Client: The target is an M23 family metallopeptidase from Actinomycetota.

Target sequence: MAVRTIVTTVVCGTAVALTAPPAAPPGGPYVSPLARVDVVAEFDPPARPWQPGHRGVDLAANPGDVVRAPAEGVVTFAGRVVDRGVVTIDHGDIRTTYEPVDPAVTTGDTLTAGATIGRIGEGAHCSQRCLHWGALLDSDYIDPLALLVRYAPVLKPPFEP

Starting binder sequence: QSVDEIVDEIFSGNYSPEILLIFADILGAPPNDFEEFKRILYSKGPNAKEEAKKVFRKILKKSLSQ

Modelled complex:
Amino acid sequence: MAVRTIVTTVVCGTAVALTAPPAAPPGGPYVSPLARVDVVAEFDPPARPWQPGHRGVDLAANPGDVVRAPAEGVVTFAGRVVDRGVVTIDHGDIRTTYEPVDPAVTTGDTLTAGATIGRIGEGAHCSQRCLHWGALLDSDYIDPLALLVRYAPVLKPPFEP
Amino acid sequence: QSVDEIVDEIFSGNYSPEILLIFADILGAPPNDFEEFKRILYSKGPNAKEEAKKVFRKILKKSLSQ
Repeated sequence: MAVRTIVTTVVCGTAVALTAPPAAPPGGPYVSPLARVDVVAEFDPPARPWQPGHRGVDLAANPGDVVRAPAEGVVTFAGRVVDRGVVTIDHGDIRTTYEPVDPAVTTGDTLTAGATIGRIGEGAHCSQRCLHWGALLDSDYIDPLALLVRYAPVLKPPFEP
Repeated sequence: QSVDEIVDEIFSGNYSPEILLIFADILGAPPNDFEEFKRILYSKGPNAKEEAKKVFRKILKKSLSQ
């Protein structure tokens, strides 16, 4: 059976059953925590446990820029870790981390996607010029950029493998 | 605030292993220390907390000396 064909072409008329869009599914889709996605350091996990790597991405930002929750979730930590403000959010299967962020939220807060979580603050990692955005699936870091989705209908025939 | 005070404060919280791993990452743990810390946190041995504190202290001292 196949497949999909759904093109709900907007037809005239009728008020749409889509007037109340559903909440995003648990754990996504995600939107960027910053207004722009300007990657200054890519996710680079070590191929082996002793090799160097980067356990998230660094996105360009300016001091005081607003940082927003990329998806609904619950704040699991908001506070300082040594010399920088940190927010962490549990989205279900994924946890995300944001630093350096002066928090505008408190541990335990429930967030909707796009909710303000804080502003870029001081920290040693990138001297207030970036946001470090990390994502953890279970105990493994993943590339948080892979969480961002764009709507795109894909109508290609499968051909291999 | 001294290294021991920071470590004690962090470990007096009731943080999950995942949150403690995030703290180690934020502090720039070298890969070897990070993986040792992870192994200890998920080992669930009777001494896991004290062993984890020792590794975290090492991670924090390296972070502060940079």

Consultant: All structures and binding changes here are computed predictions, not measurements.

Client: What happens with I to F at position 19 and E to Q at position 35 of the binder?

Consultant: Predicted affinity is much lower, so the start remains the best design so far. The binder's F19 contacts target T76 instead of T88, and its Q35 reaches target P49. Binder Y15, I22 and I26 lose contacts with target F77, T88 and R84, respectively. The bulkier ring may unsettle helix 2, though neither substitution is tested alone.

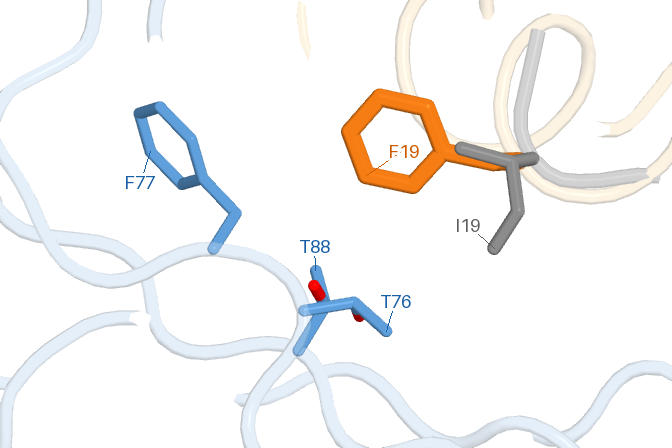
I to F at position 19 near target T76, F77 and T88, with the old binder overlaid on the new pose: old side chain gray, new orange, target blue. In every panel, a dashed line is a polar contact in that particular model; a bond that most other predictions lack is treated as absent in the text.

Client: And S to G at position 12 with N to E at position 32?

Consultant: Predicted affinity is about the same, and neither is kept. Binder position 12 has no steady target contact either way. In helix 3, E32 rests against target P49 and W50, which the asparagine only grazes, with no evident benefit.

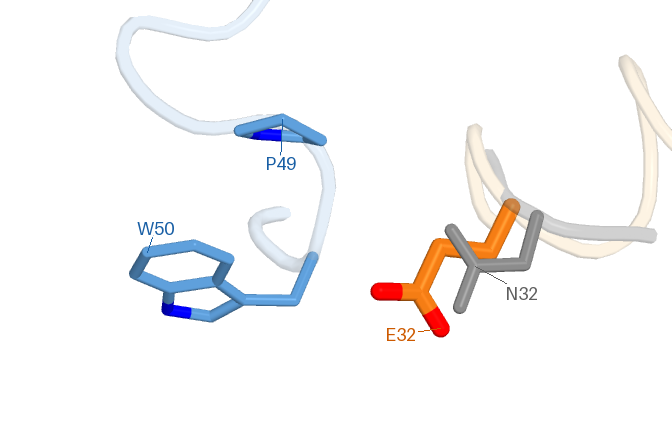
N to E at position 32, with target P49 and W50.

Client: What about D to K at position 25, E to I at position 35 and L to V at position 60?

Consultant: This design has much lower predicted affinity and no reliable placement on the target, so it is dropped. Binder D25 normally forms a salt bridge with target R55, and lysine there could repel the arginine. The other two positions have little or no target contact but might affect the fold.

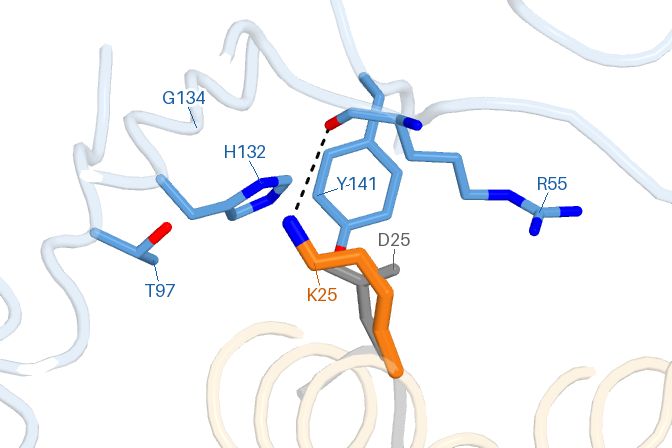
D to K at position 25, with target R55, H132 and Y141.

Client: How do I to F at position 6 and K to R at position 38 fare?

Consultant: Predicted affinity falls sharply, and both are discarded. Binder R38 preserves the lysine's salt bridge to target D140 and hydrogen bond to the S139 backbone. Binder F6 hardly reaches the target, yet I19 loses target T88 and I26 loses target R84 and E99. A larger residue in helix 1 may displace helix 2.

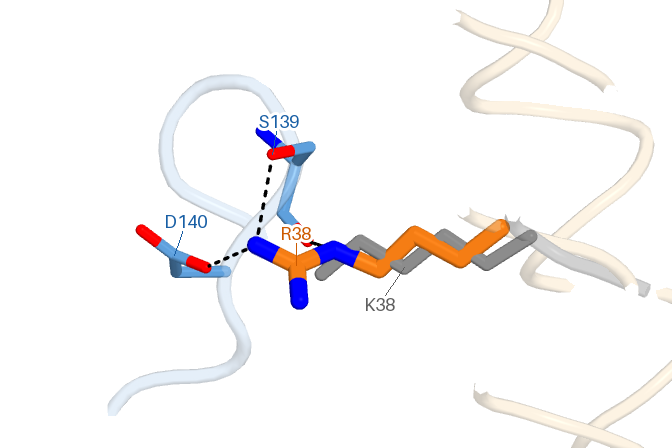
K to R at position 38, with target S139 and D140.

Client: What about S to P at position 16 and N to D at position 32?

Consultant: There is little change in predicted affinity, so the start stays. Binder loop position 16 remains off the interface. Binder D32 gains a backbone hydrogen bond with target P49, and D25 one with target Y141, but I19 loses target T88. These changes may offset each other.

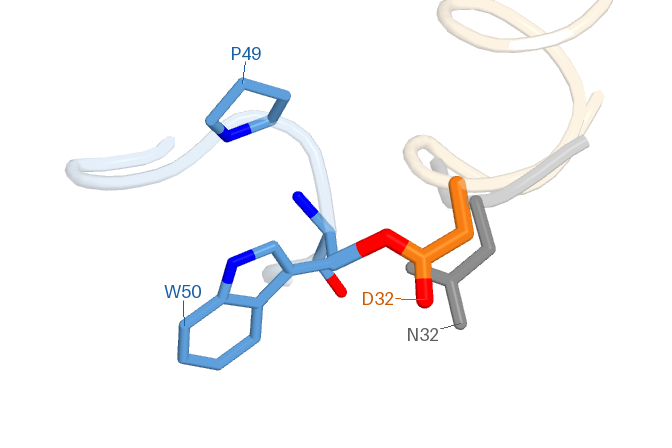
N to D at position 32, with target P49 and W50.

Client: And E to Y at position 18, L to E at position 21 and I to L at position 26?

Consultant: Predicted affinity is far lower, and none is retained. Binder Y18 still touches target R95 but cannot form the glutamate's salt bridge. Binder L26 loses side-chain contact with target R84 and T97, suggesting that shape matters there, while position 21 still only brushes target Y141. The hydrogen bonds from binder A29 to target R55 and binder K38 to target S139 also disappear.

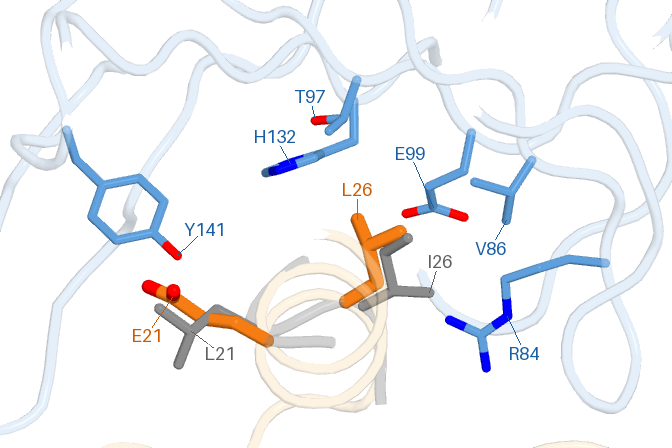
I to L at position 26 and L to E at position 21, with target R84, V86, T97, E99 and Y141.

Client: What do N to G at position 14 and P to L at position 30 do?

Consultant: Predicted affinity is higher, and this becomes the best design so far. Binder L30, in the loop after helix 2, lies against target P52, where the proline makes no steady contact. Binder D25 also gains a hydrogen bond to target Y141. The new nonpolar contact is a plausible cause, though G14, which stays off the target, could help its own loop turn.

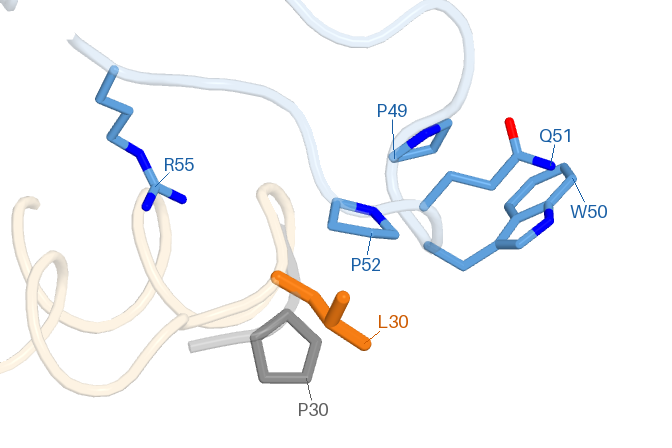
P to L at position 30, with target P49, W50, Q51 and P52.

Client: On that design, what about I to V at position 6 and E to P at position 18?

Consultant: They give much lower predicted affinity and are left out. Binder position 6 still skims target V82. Binder P18 touches target R95 but lacks the glutamate's complementary charge, and proline could also distort helix 2.

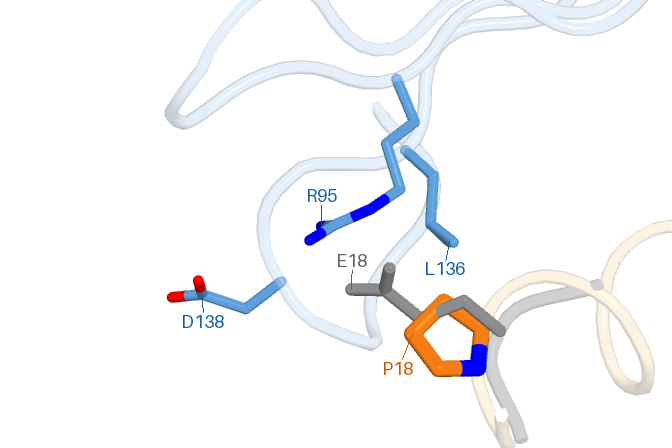
E to P at position 18, with target R95, L136 and D138.

Client: And L to V at position 41 with S to Y at position 63?

Consultant: Predicted affinity rises, making this the best design so far. Unlike the serine, binder Y63 reaches the target from helix 4, lying against D83 and hydrogen bonding to D83 and R84. That may outweigh the lost backbone hydrogen bond from binder I26 to target R84. Position 41 has no steady target contact before or after, so its share is unclear.

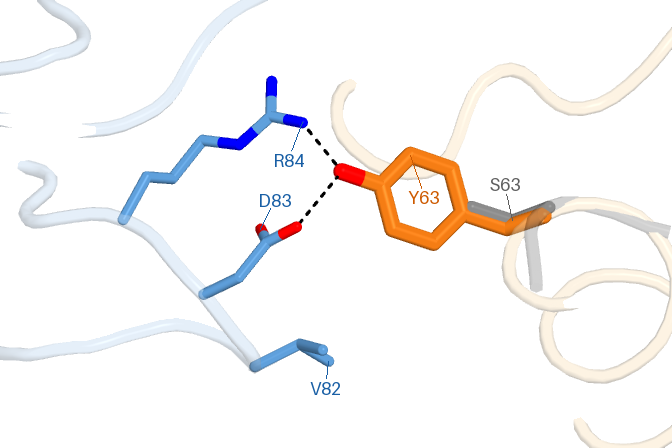
S to Y at position 63, with target V82, D83 and R84.

Client: What about P to L at position 31, K to E at position 61 and K to R at position 62?

Consultant: The design has higher predicted affinity, and all three are carried forward. Binder P31 touches target P46, P49 and Q51. L31 lies along target P46 through P49 and forms backbone hydrogen bonds with P49 and Q51, while binder L30 gains contact with Q51. Leucine supplies a backbone NH that proline lacks, which may help the chains pair. Positions 61 and 62 stay off the interface, though indirect effects are possible.

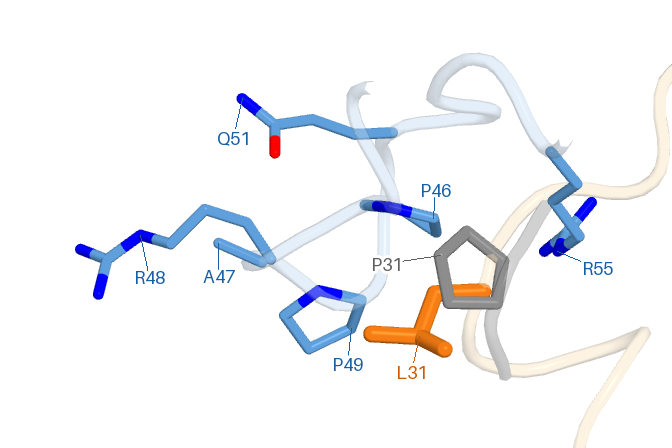
P to L at position 31, with target P46, A47, R48, P49 and Q51.

Client: How about E to D at position 18, I to W at position 26 and Y to S at position 42?

Consultant: Predicted affinity drops steeply, with no dependable pose, so the best design so far stands. Tryptophan may be too large where binder I26 meets target R84 and V86. The shorter residues at 18 and 42 may also forfeit contact with target R95 and S139, respectively.

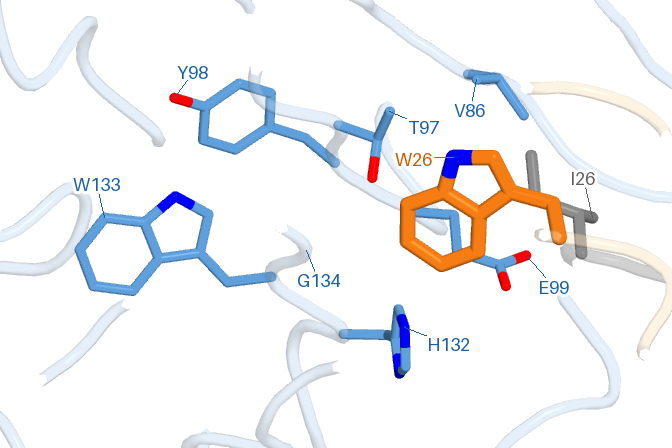
I to W at position 26, with target V86, T97, E99 and H132.

Client: And N to Y at position 32 with Y to R at position 42?

Consultant: Much lower predicted affinity rules this pair out, and the binder's placement is uncertain. Binder N32 normally pairs its backbone with target P49, where a ring might crowd the loop. Arginine also replaces the binder ring that rests on target S139. Either could be responsible.

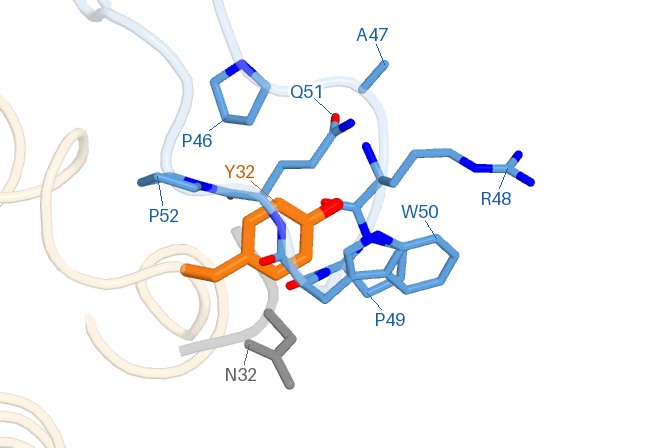
N to Y at position 32, overlaid on the earlier pose, with target P49, W50 and Q51.

Client: What happens with Y to L at position 15 and G to M at position 28?

Consultant: Predicted affinity is far lower, without a trustworthy pose, and both are set aside. The binder gives up the aromatic contact between its Y15 and target F77. Binder G28 sits in a loop close to target P52, where methionine may lack room or disfavor the turn.

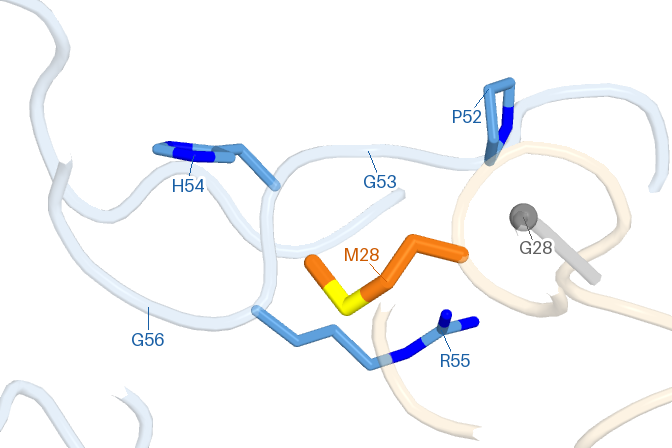
G to M at position 28, overlaid on the earlier pose, with target P52, G53, H54 and R55.

Client: What about I to G at position 26, A to H at position 29 and N to V at position 32?

Consultant: The result is much lower predicted affinity and an unresolved placement, so none is kept. Glycine removes the binder side chain that covers target V86. The other substitutions might disturb backbone hydrogen bonds from binder A29 to target R55 and from binder N32 to target P49.

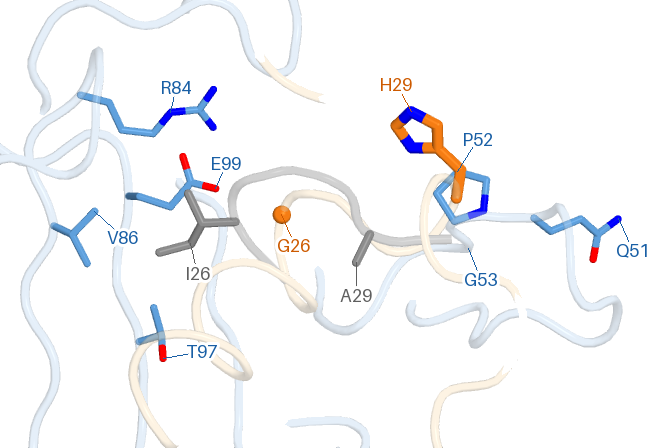
I to G at position 26 and A to H at position 29, overlaid on the earlier pose, with target P52, R84 and V86.

Client: And L to R at position 27, L to Y at position 31 and L to Y at position 64?

Consultant: Predicted affinity falls a long way, no clear pose emerges, and the design is dropped. Arginine puts a charge where binder L27 meets nonpolar target V82. Tyrosine at 31 may fit the target's P46 to P49 stretch poorly. Binder L64 only grazes V82, so its contacts explain little.

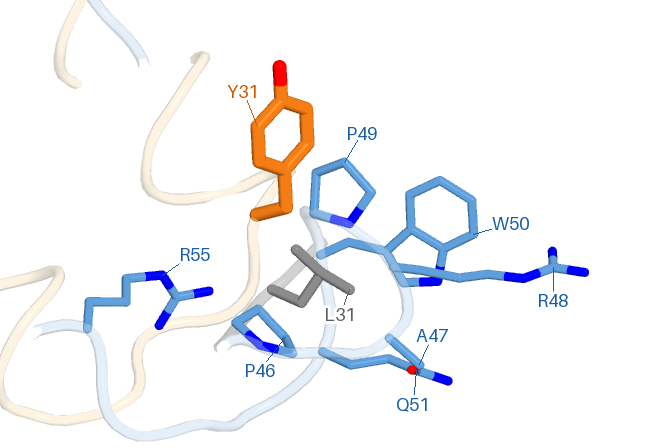
L to Y at position 31, with target P46, A47, R48 and P49.

Client: How do D to S at position 25 and K to R at position 38 compare?

Consultant: Predicted affinity is essentially unchanged, so the best design so far stays. Binder S25 gives up the salt bridge to target R55 but hydrogen bonds to target Y141, suggesting that the bridge is dispensable. Binder R38 preserves the contacts with target S139 and D140. Its tolerance here points to F6 as the likelier problem in the earlier pairing.

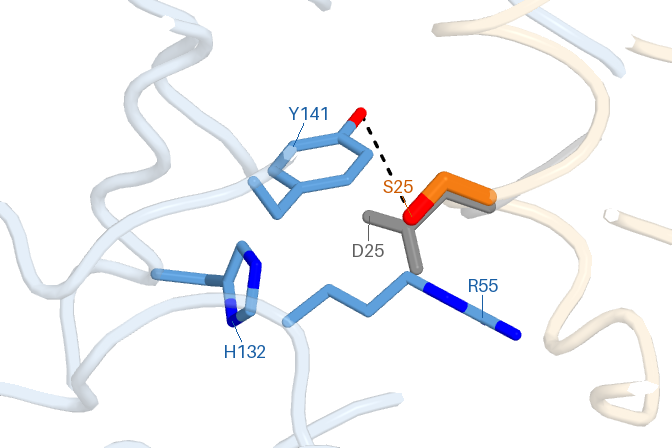
D to S at position 25, with target R55, H132 and Y141.

Client: What about I to W at position 22 and L to A at position 30?

Consultant: Predicted affinity is much lower, and neither is adopted. The binder shifts: W22 leaves target T88, keeps T97 and reaches V86 and E99, while binder Y15 loses target F77 and binder I26 loses target V86. Tryptophan's bulk may force that move. Binder A30 also loses the leucine's contacts with target W50, Q51 and P52.

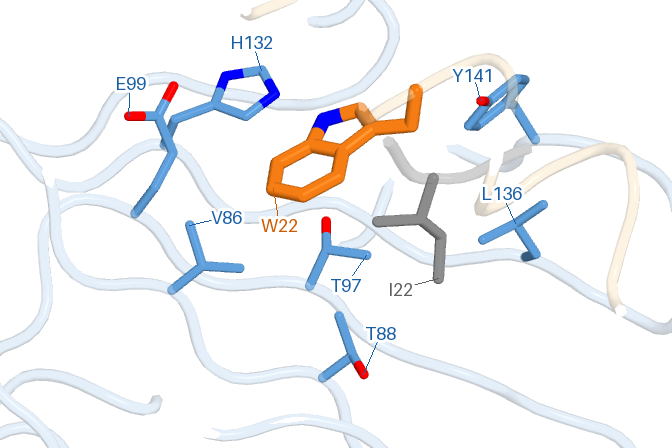
I to W at position 22, with target V86, T88, T97 and E99.

Client: And D to E at position 25 with I to N at position 26?

Consultant: This pair lowers predicted affinity greatly and is not kept. Binder E25 hydrogen bonds to the backbone of target R55 instead of forming the salt bridge. Binder N26 hydrogen bonds to target E99 and H132 but leaves R84 and V86. Since serine is tolerated at 25, losing the nonpolar contact at 26 seems the likelier cause.

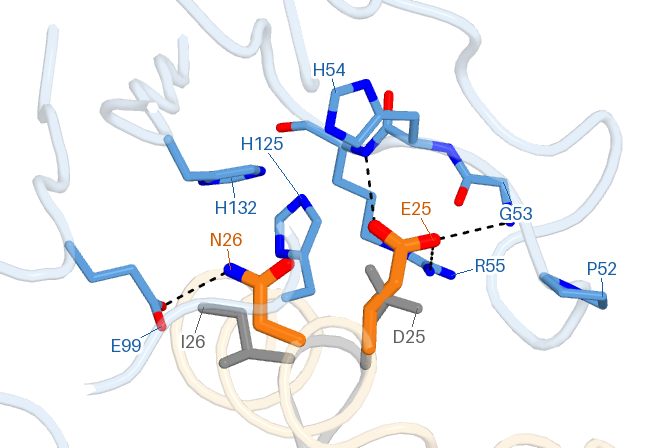
D to E at position 25 and I to N at position 26, with the old binder overlaid on the new pose, near target R55, E99 and H132.

Client: Which design is best overall, and what does this target want?

Consultant: It carries G14, L30, L31, V41, E61, R62 and Y63, with a confidently modelled interface and much higher predicted affinity than the start.

Final binder sequence: QSVDEIVDEIFSGGYSPEILLIFADILGALLNDFEEFKRIVYSKGPNAKEEAKKVFRKILERYLSQ

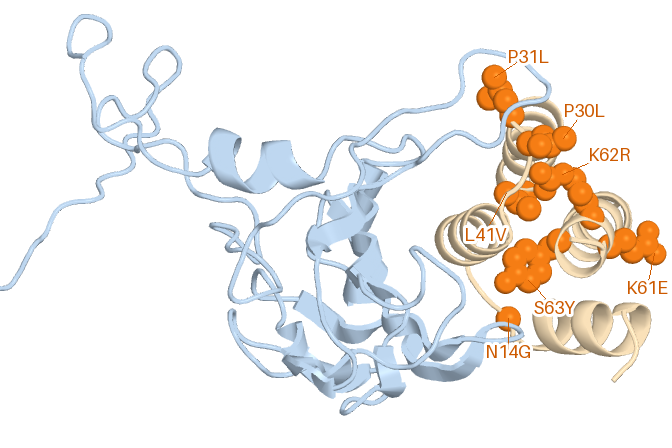
The final complex, with the target pale blue, the binder pale orange and side chains that differ from the start as orange spheres.

The predictions favor a nonpolar face on binder helix 2: I19 and I22 over target T88, F23 against F77 and V81, I26 against V86, and L27 against V82. Every design that replaces I19, I22, I26 or L27 has much lower predicted affinity, although each includes other substitutions.

Around that face, they favor keeping binder Y15 on target F77, E18 beside target R95, F34 against target R55 and Y141, and Y42 on target S139. Binder position 25 suits a short polar residue such as aspartate or serine, and position 38 a positive one facing target D140.

The predicted gains accompany leucines at binder positions 30 and 31, along the target's P46 to P52 loop, and tyrosine at 63, reaching target D83 and R84. The predictions argue against larger aromatics at binder positions 19, 22 and 26, positive charge at 25 or 27, proline at 18, and trading nonpolar contact at 26 for hydrogen bonds.